Target: Hpt domain-containing protein, from Bacteria: MIPQNQPGPLRISIDPDLRDLIPGFLQNRRLDIQALQEAVVVGNFDTIRTVGHRMRGDGGGYGFHMISEIGHALETAALQKNSQEITVRVQELTTYLGRIEVVYE
Starting design, a nanobody (VHH) numbered sequentially along its chain: QVQLVESGGGLVQAGGSLRLSCAASGIDDSKSIFAWYRQDPGKQRALVARISRSRRIKYDDSVKGRFTISRDNAKNTVHLQMNSLKPEDTAVYYCNALAPTDDRGYWGQGTQVTVSS
Every structure and every effect on binding described here is a computational prediction, not a laboratory measurement.

## Variant 1: D103P and G105L

The first variant joins two mutations in CDR3, D103P and G105L, and is a far poorer predicted binder than the starting design, which remains the current lead. In that lead, the binder's Asp103 hydrogen-bonds to the target's Asn28, and the backbone of the binder's Gly105 hydrogen-bonds to the target's Asp58. With proline and leucine in place, the model no longer settles on a trustworthy arrangement, so neither new side chain can be assigned a contact. Proline cannot replace aspartate's polar contact, and leucine is much bulkier than glycine; either could plausibly do harm. Because the two changes arrive together, the blame cannot be divided.

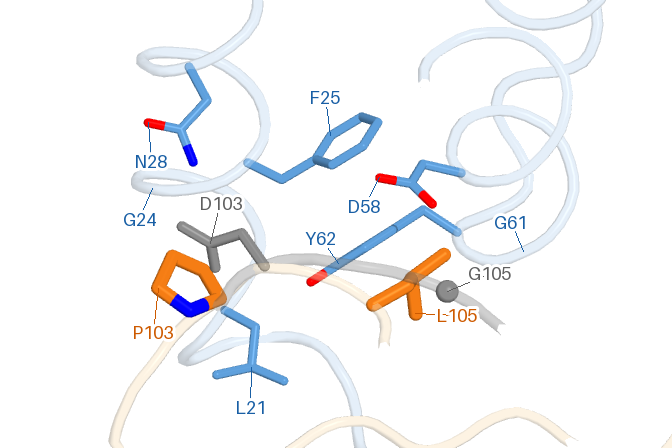
Close-up of D103P and G105L, with the old side chains in gray, the new ones in orange and target residues in blue, including Asn28, Asp58 and Tyr62. In every panel, a dashed line is a polar contact in that particular model; the text follows the consensus of the predictions, so the two can differ.

## Variant 2: K58L

K58L, a single mutation in CDR2, is predicted to diminish binding plainly, and the current lead stays as it is. The binder's Lys58 sits at the edge of the interface, only just reaching the target's Asp15. Leu58 makes no lasting contact with the target at all. Elsewhere, the binder's Asp103 gains packing against the target's Phe25, but this does not rescue the variant. A likely reason is charge: lysine is positive and suits a neighborhood containing an aspartate, whereas leucine offers nothing to a negative group.

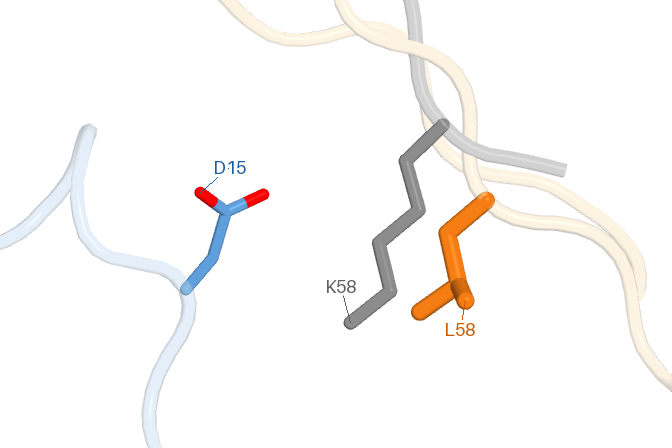
Close-up of K58L, with the target's Asp15 drawn.

## Variant 3: L98F and G105K

Here L98F and G105K change two CDR3 positions at once, and the pair is expected to hurt binding badly; the current lead is kept. Before the change, the binder's Leu98 packs against the target's Leu18, Gly61 and Tyr62, while the backbone of Gly105 hydrogen-bonds to Asp58. Afterward, the predicted complex is too uncertain to say what Phe98 or Lys105 touches. Both incoming side chains are larger than the ones they replace, so crowding is a reasonable suspicion. This variant alone cannot show which mutation matters more.

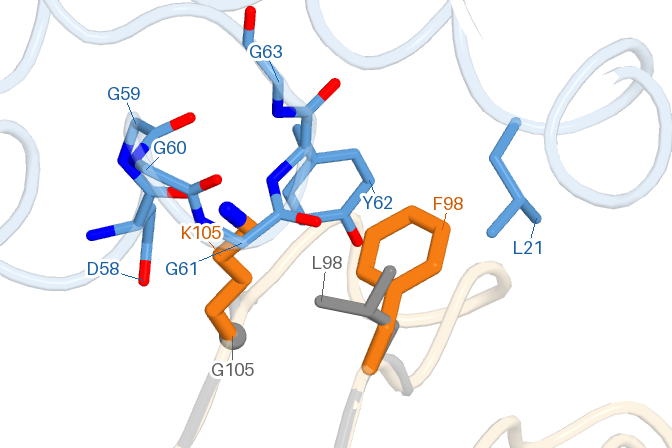
Close-up of L98F and G105K, the variant laid onto the earlier design's pose, with target residues including Asp58, Gly61 and Tyr62.

## Variant 4: P100R and R104S

P100R and R104S, both in CDR3, together make a far poorer predicted binder, so the current lead does not change. The binder's Pro100 packs on the target's Leu21. Its Arg104 does much more: it forms a salt bridge with the target's Asp58, packs on Arg54 and Asp58, and hydrogen-bonds through its backbone to Tyr62, despite lying near the like charge of Arg54. No reliable position emerges for either replacement. Serine is short and uncharged, so it cannot renew the salt bridge to Asp58, which may account for part of the loss. The share owed to P100R remains unknown.

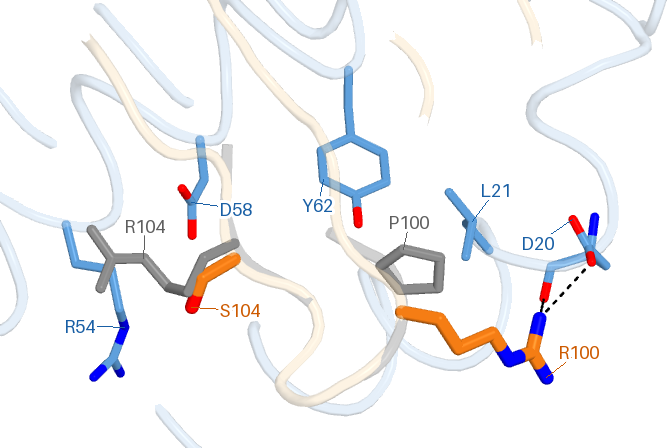
Close-up of R104S and P100R, with target residues including Asp20, Leu21, Arg54 and Asp58.

## Variant 5: R104Q

With R104Q as its only mutation, this variant is predicted to diminish binding severely, and the current lead stands. The arginine being replaced is the same CDR3 residue that pairs with the target's Asp58 and packs beside Arg54. Glutamine is polar and fairly long but carries no charge, and the model cannot place it with confidence. The simplest inference is that the positive charge facing Asp58 matters more than any relief from the nearby Arg54. Since nothing else changes here, replacing Arg104 is by itself enough to cause a large predicted loss.

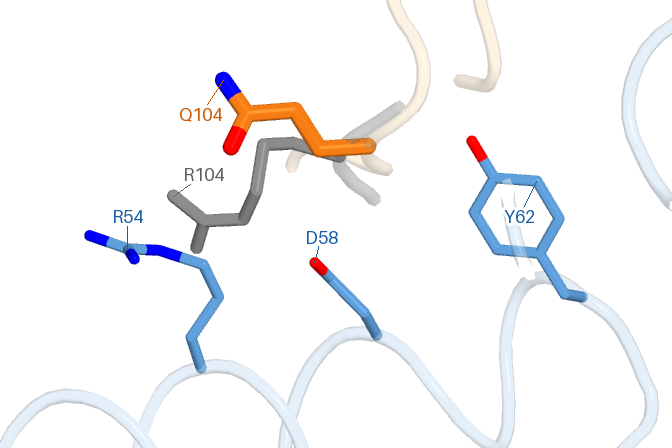
Close-up of R104Q, with the target's Arg54, Asp58 and Tyr62 drawn.

## Variant 6: S52R and G105H

This variant combines S52R in CDR2 with G105H in CDR3, and it is a plainly poorer predicted binder; the current lead is retained. On paper the new contacts look generous. Ser52 only packs on the target's Asp17, whereas Arg52 forms salt bridges with Asp17 and Asp20 and also hydrogen-bonds to the backbone of Asp17. His105 keeps the backbone hydrogen bond to Asp58 and adds packing on Asp58, Gly61 and Tyr62.

The binder's Tyr37 and Arg50 also pick up contacts, with Gly61 and with Asp17 and Leu18 respectively. Against this, Ile33 loses its packing on Leu18, Gln44 its hydrogen bond to Glu69, and Arg53 its salt bridge with Asp20. One possible reading is that the added arginine competes with Arg53 for the same acidic residue, so that charge is rearranged rather than simply gained. The two mutations are not separated.

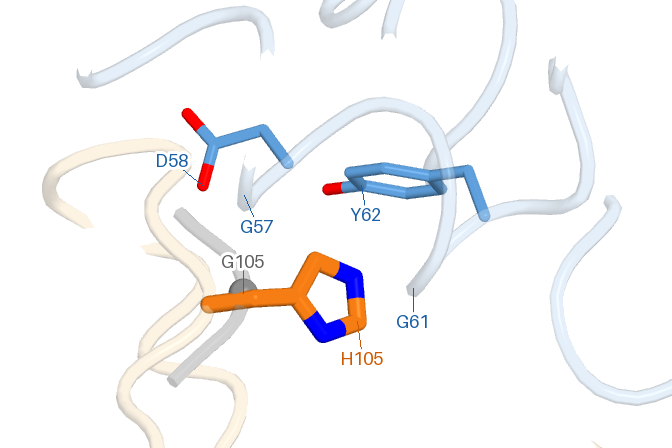
Close-up of G105H, with the target's Gly57, Asp58, Gly61 and Tyr62 drawn.

## Variant 7: N96S and L98F

N96S and L98F, again in CDR3, are together expected to hurt binding a great deal, and the current lead carries on unchanged. The binder's Asn96 has only a marginal contact with the target's Gly61, while Leu98 packs on Leu18, Gly61 and Tyr62. Neither Ser96 nor Phe98 receives a dependable placement. Phe98 is hydrophobic like leucine but larger and aromatic, so its size may be the difficulty. The pairing with N96S leaves that unproven.

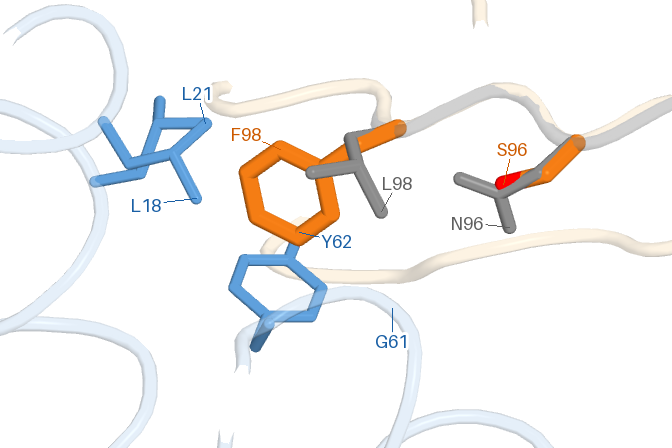
Close-up of L98F and N96S, the variant laid onto the earlier design's pose, with the target's Leu18, Leu21, Gly61 and Tyr62 drawn.

## Variant 8: D103I

D103I, a lone CDR3 mutation, is predicted to boost binding plainly, and this variant becomes the current lead. The hydrogen bond from the binder's Asp103 to the target's Asn28 disappears. In exchange, Ile103 packs on Gly24, Phe25 and Tyr62. The side chain of Arg53 also gains a hydrogen bond to the backbone of Asp17, while Arg104 loses its backbone hydrogen bond to Tyr62 and keeps its salt bridge with Asp58. The gain probably reflects a greasy side chain meeting a partly aromatic patch, a better match there than a charged aspartate.

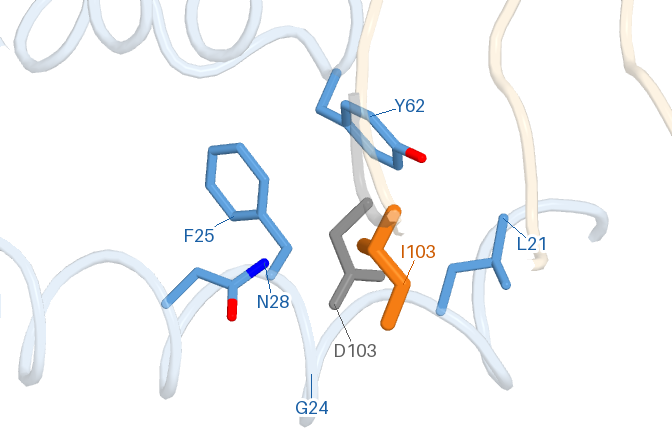
Close-up of D103I, with target residues including Gly24, Phe25, Asn28 and Tyr62.

## Variant 9: R53T

Built on the Ile103 design, R53T in CDR2 leaves predicted binding about where it was, and the current lead is not replaced. The binder's Arg53 forms a salt bridge with the target's Asp20 and hydrogen-bonds to the backbone of Asp17. Thr53 makes no steady contact, and Ile103 loses its packing on Tyr62. Those losses would suggest a penalty, yet none of note is predicted. Arg53's contacts may therefore contribute little overall; the contacts themselves do not explain why.

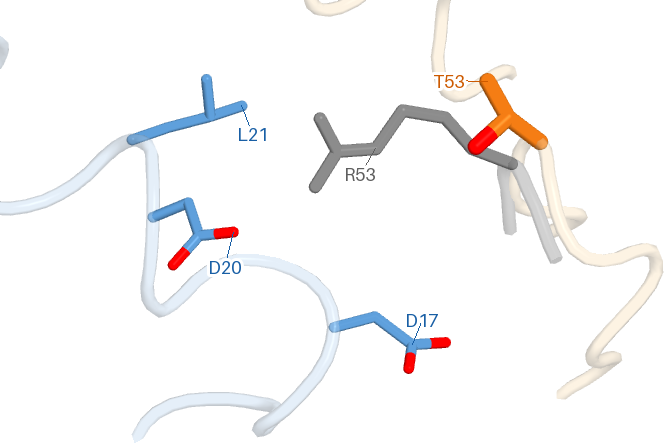
Close-up of R53T, with the target's Asp17, Asp20 and Leu21 drawn.

## Variant 10: G105K

G105K, now tested alone in CDR3, is a far poorer predicted binder, and the current lead holds its place. The binder's Gly105 has no side chain and meets the target through a backbone hydrogen bond to Asp58. Lys105 brings a positive charge near that aspartate, but the model finds no convincing arrangement for it. The length of lysine may cost more at this position than its charge can repay. In the present lead, this mutation needs no partner to produce a large predicted loss.

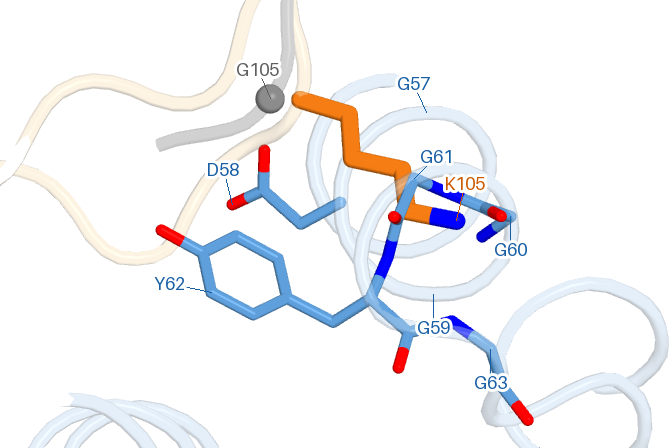
Close-up of G105K, the variant laid onto the earlier design's pose, with target residues including Gly57, Asp58, Gly61 and Tyr62.

## Variant 11: L98M

L98M is a conservative-looking CDR3 mutation, yet it is predicted to diminish binding severely; the current lead remains. The binder's Leu98 packs on the target's Leu18, Gly61 and Tyr62. Met98 still packs on Leu18 and Tyr62 but loses Gly61. Methionine is hydrophobic too, though longer and more flexible, so shape may matter here as well as greasiness. Even so, one missing contact seems too small to explain the full drop.

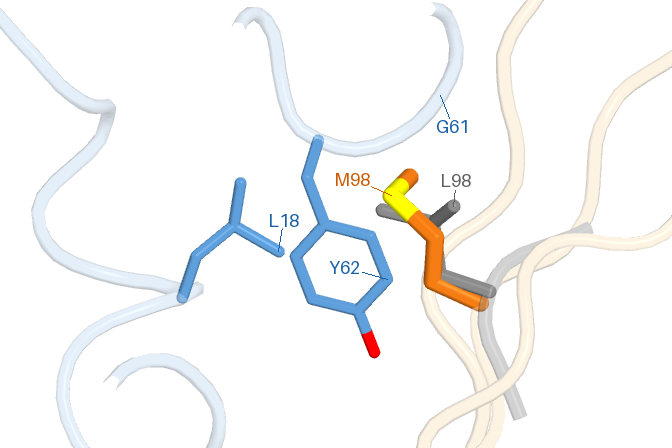
Close-up of L98M, with the target's Leu18, Gly61 and Tyr62 drawn.

## Variant 12: L98S and R104Y

The CDR3 pair L98S and R104Y is expected to hurt binding heavily, and the current lead is kept. Leu98 supplies hydrophobic packing on the target's Leu18, Gly61 and Tyr62; Arg104 supplies the salt bridge to Asp58 and packs on Arg54. The modelled interface is not dependable enough to assign contacts to either newcomer. Serine is small and polar where leucine is greasy, and tyrosine lacks arginine's positive charge, so each swap plausibly removes something useful. Their separate costs cannot be read from this variant.

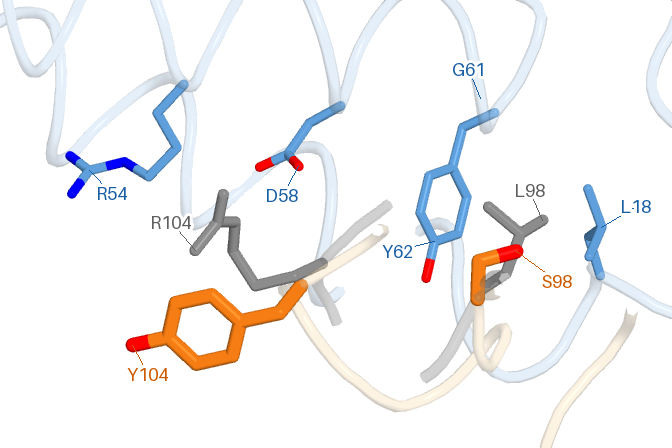
Close-up of R104Y and L98S, the variant laid onto the earlier design's pose, with target residues including Leu18, Arg54, Asp58 and Tyr62.

## Variant 13: L98Y and A99E

L98Y and A99E, neighboring mutations in CDR3, give a much poorer predicted binder, so the current lead is unaltered. Leu98 is the packing residue already described, while the binder's Ala99 has just a slight contact with the target's Tyr62. Neither Tyr98 nor Glu99 can be located reliably. Tyrosine is bulkier and more polar than leucine, which may suit the space beside Leu18 poorly. Glu99 adds a negative charge whose effect is not isolated.

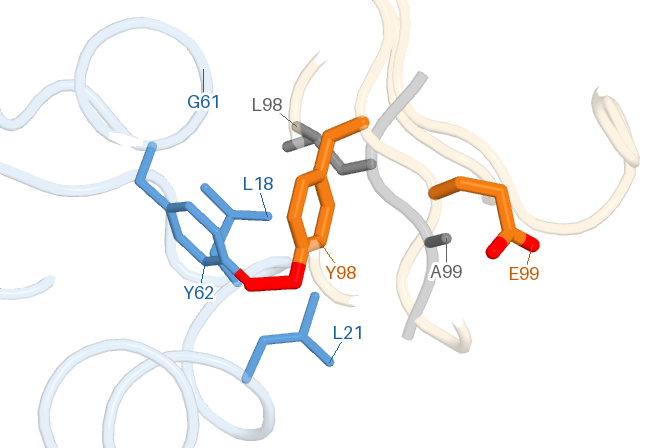
Close-up of L98Y and A99E, with the target's Leu18, Leu21, Gly61 and Tyr62 drawn.

## Variant 14: G105Y

G105Y, a single CDR3 mutation, is predicted to diminish binding strongly, leaving the current lead in place. Once more the starting point is glycine, whose backbone hydrogen-bonds to the target's Asp58. Tyr105 could in principle stack against the target's Tyr62, but no credible pose supports that idea. Its bulk is the likeliest problem, in keeping with the result for lysine at the same position.

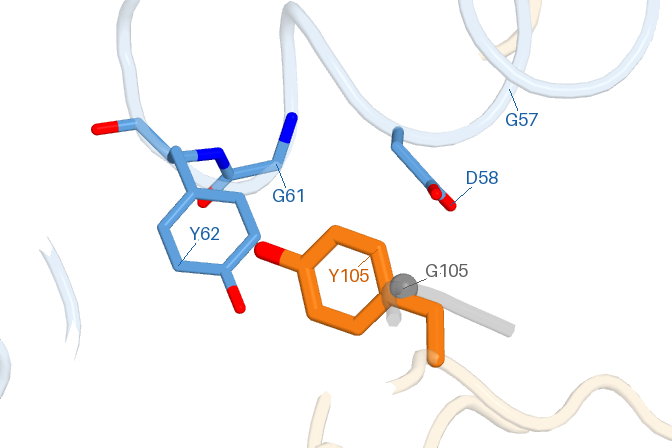
Close-up of G105Y, with the target's Gly57, Asp58, Gly61 and Tyr62 drawn.

## Variant 15: F34L

F34L in CDR1 makes essentially no difference to predicted binding, and the current lead is carried forward without it. Neither Phe34 nor Leu34 has a steady contact with the target. Two other binder residues gain packing, Arg53 on the target's Leu21 and Trp107 on Gly61, without a noticeable benefit. The neutral result fits a position that lies away from the target and exchanges one hydrophobic side chain for another.

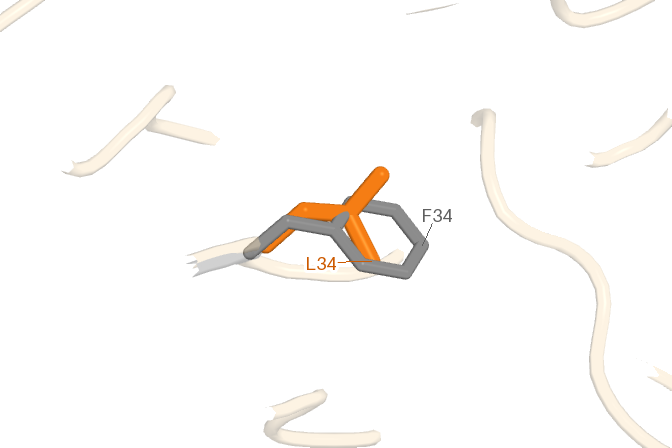
Close-up of F34L, with no target residue close enough to be drawn.

## Variant 16: K58R and G105A

K58R in CDR2 and G105A in CDR3 together are predicted to boost binding by a large margin, and this variant becomes the current lead. The binder's Lys58 hardly meets the target's Asp15, but Arg58 packs on it, forms a salt bridge with it, and hydrogen-bonds to the backbone of the target's Glu105. Ala105 keeps the backbone hydrogen bond to Asp58 and adds packing on Tyr62. Trp107 also gains packing on Gly61.

Arginine's larger charged group, able to form several hydrogen bonds, plausibly suits this acidic edge, while alanine adds only a little bulk. The gain belongs to the pair, since neither mutation is tried alone.

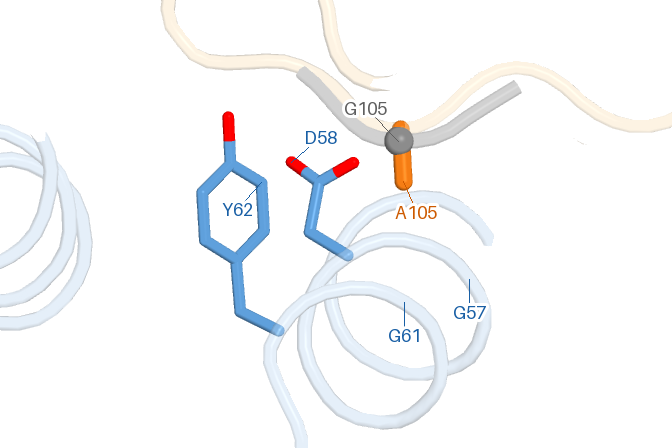
Close-up of G105A, with the target's Gly57, Asp58, Gly61 and Tyr62 drawn.

## The final design

The overall best is this last variant, which carries D103I, K58R and G105A and is a far better predicted binder than the starting design.

Final design: QVQLVESGGGLVQAGGSLRLSCAASGIDDSKSIFAWYRQDPGKQRALVARISRSRRIRYDDSVKGRFTISRDNAKNTVHLQMNSLKPEDTAVYYCNALAPTDIRAYWGQGTQVTVSS

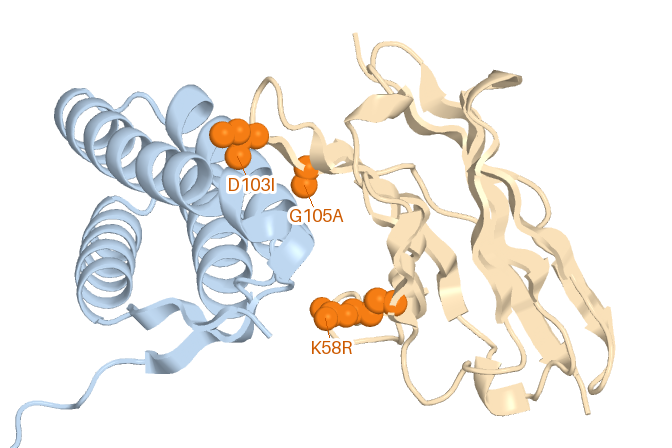
The whole final complex, with the target in pale blue, the binder in pale orange, and the side chains that differ from the start shown as orange spheres.

## What this target wants from a binder

The predictions favor a CDR3 that combines a precise hydrophobic contact with one well-placed positive charge. At position 98 they favor leucine, packed on the target's Leu18, Gly61 and Tyr62. Methionine alone is heavily penalized, and phenylalanine, serine and tyrosine all appear in failing pairs. At position 104 they favor arginine, facing Asp58: glutamine fails alone, while serine and tyrosine fail in company.

Position 105 appears to need a small residue. Lysine and tyrosine are each very costly alone, and leucine and histidine occur in poorer pairs. Alanine is the one replacement found in a successful variant, although K58R shares the credit. At position 103, isoleucine is favored over aspartate, consistent with hydrophobic packing near Gly24, Phe25 and Tyr62; proline is tried only alongside G105L, so its own effect is open.

In CDR2, a positive side chain at position 58 looks useful near Asp15. Leucine is worse than lysine, and arginine makes the richest contacts, with its benefit still tied to G105A. More positive charge is not automatically better: S52R gains salt bridges, yet its pairing with G105H is a poorer predicted binder. Arg53 can become threonine, and Phe34 leucine, at little predicted cost.

Gln44, Arg50, Arg56 and Trp107 also contact the target in the final model, but they are never mutated, so their importance is untested. The clearest things to avoid are bulk at position 105, loss of the positive charge at 104, and even modest reshaping of Leu98.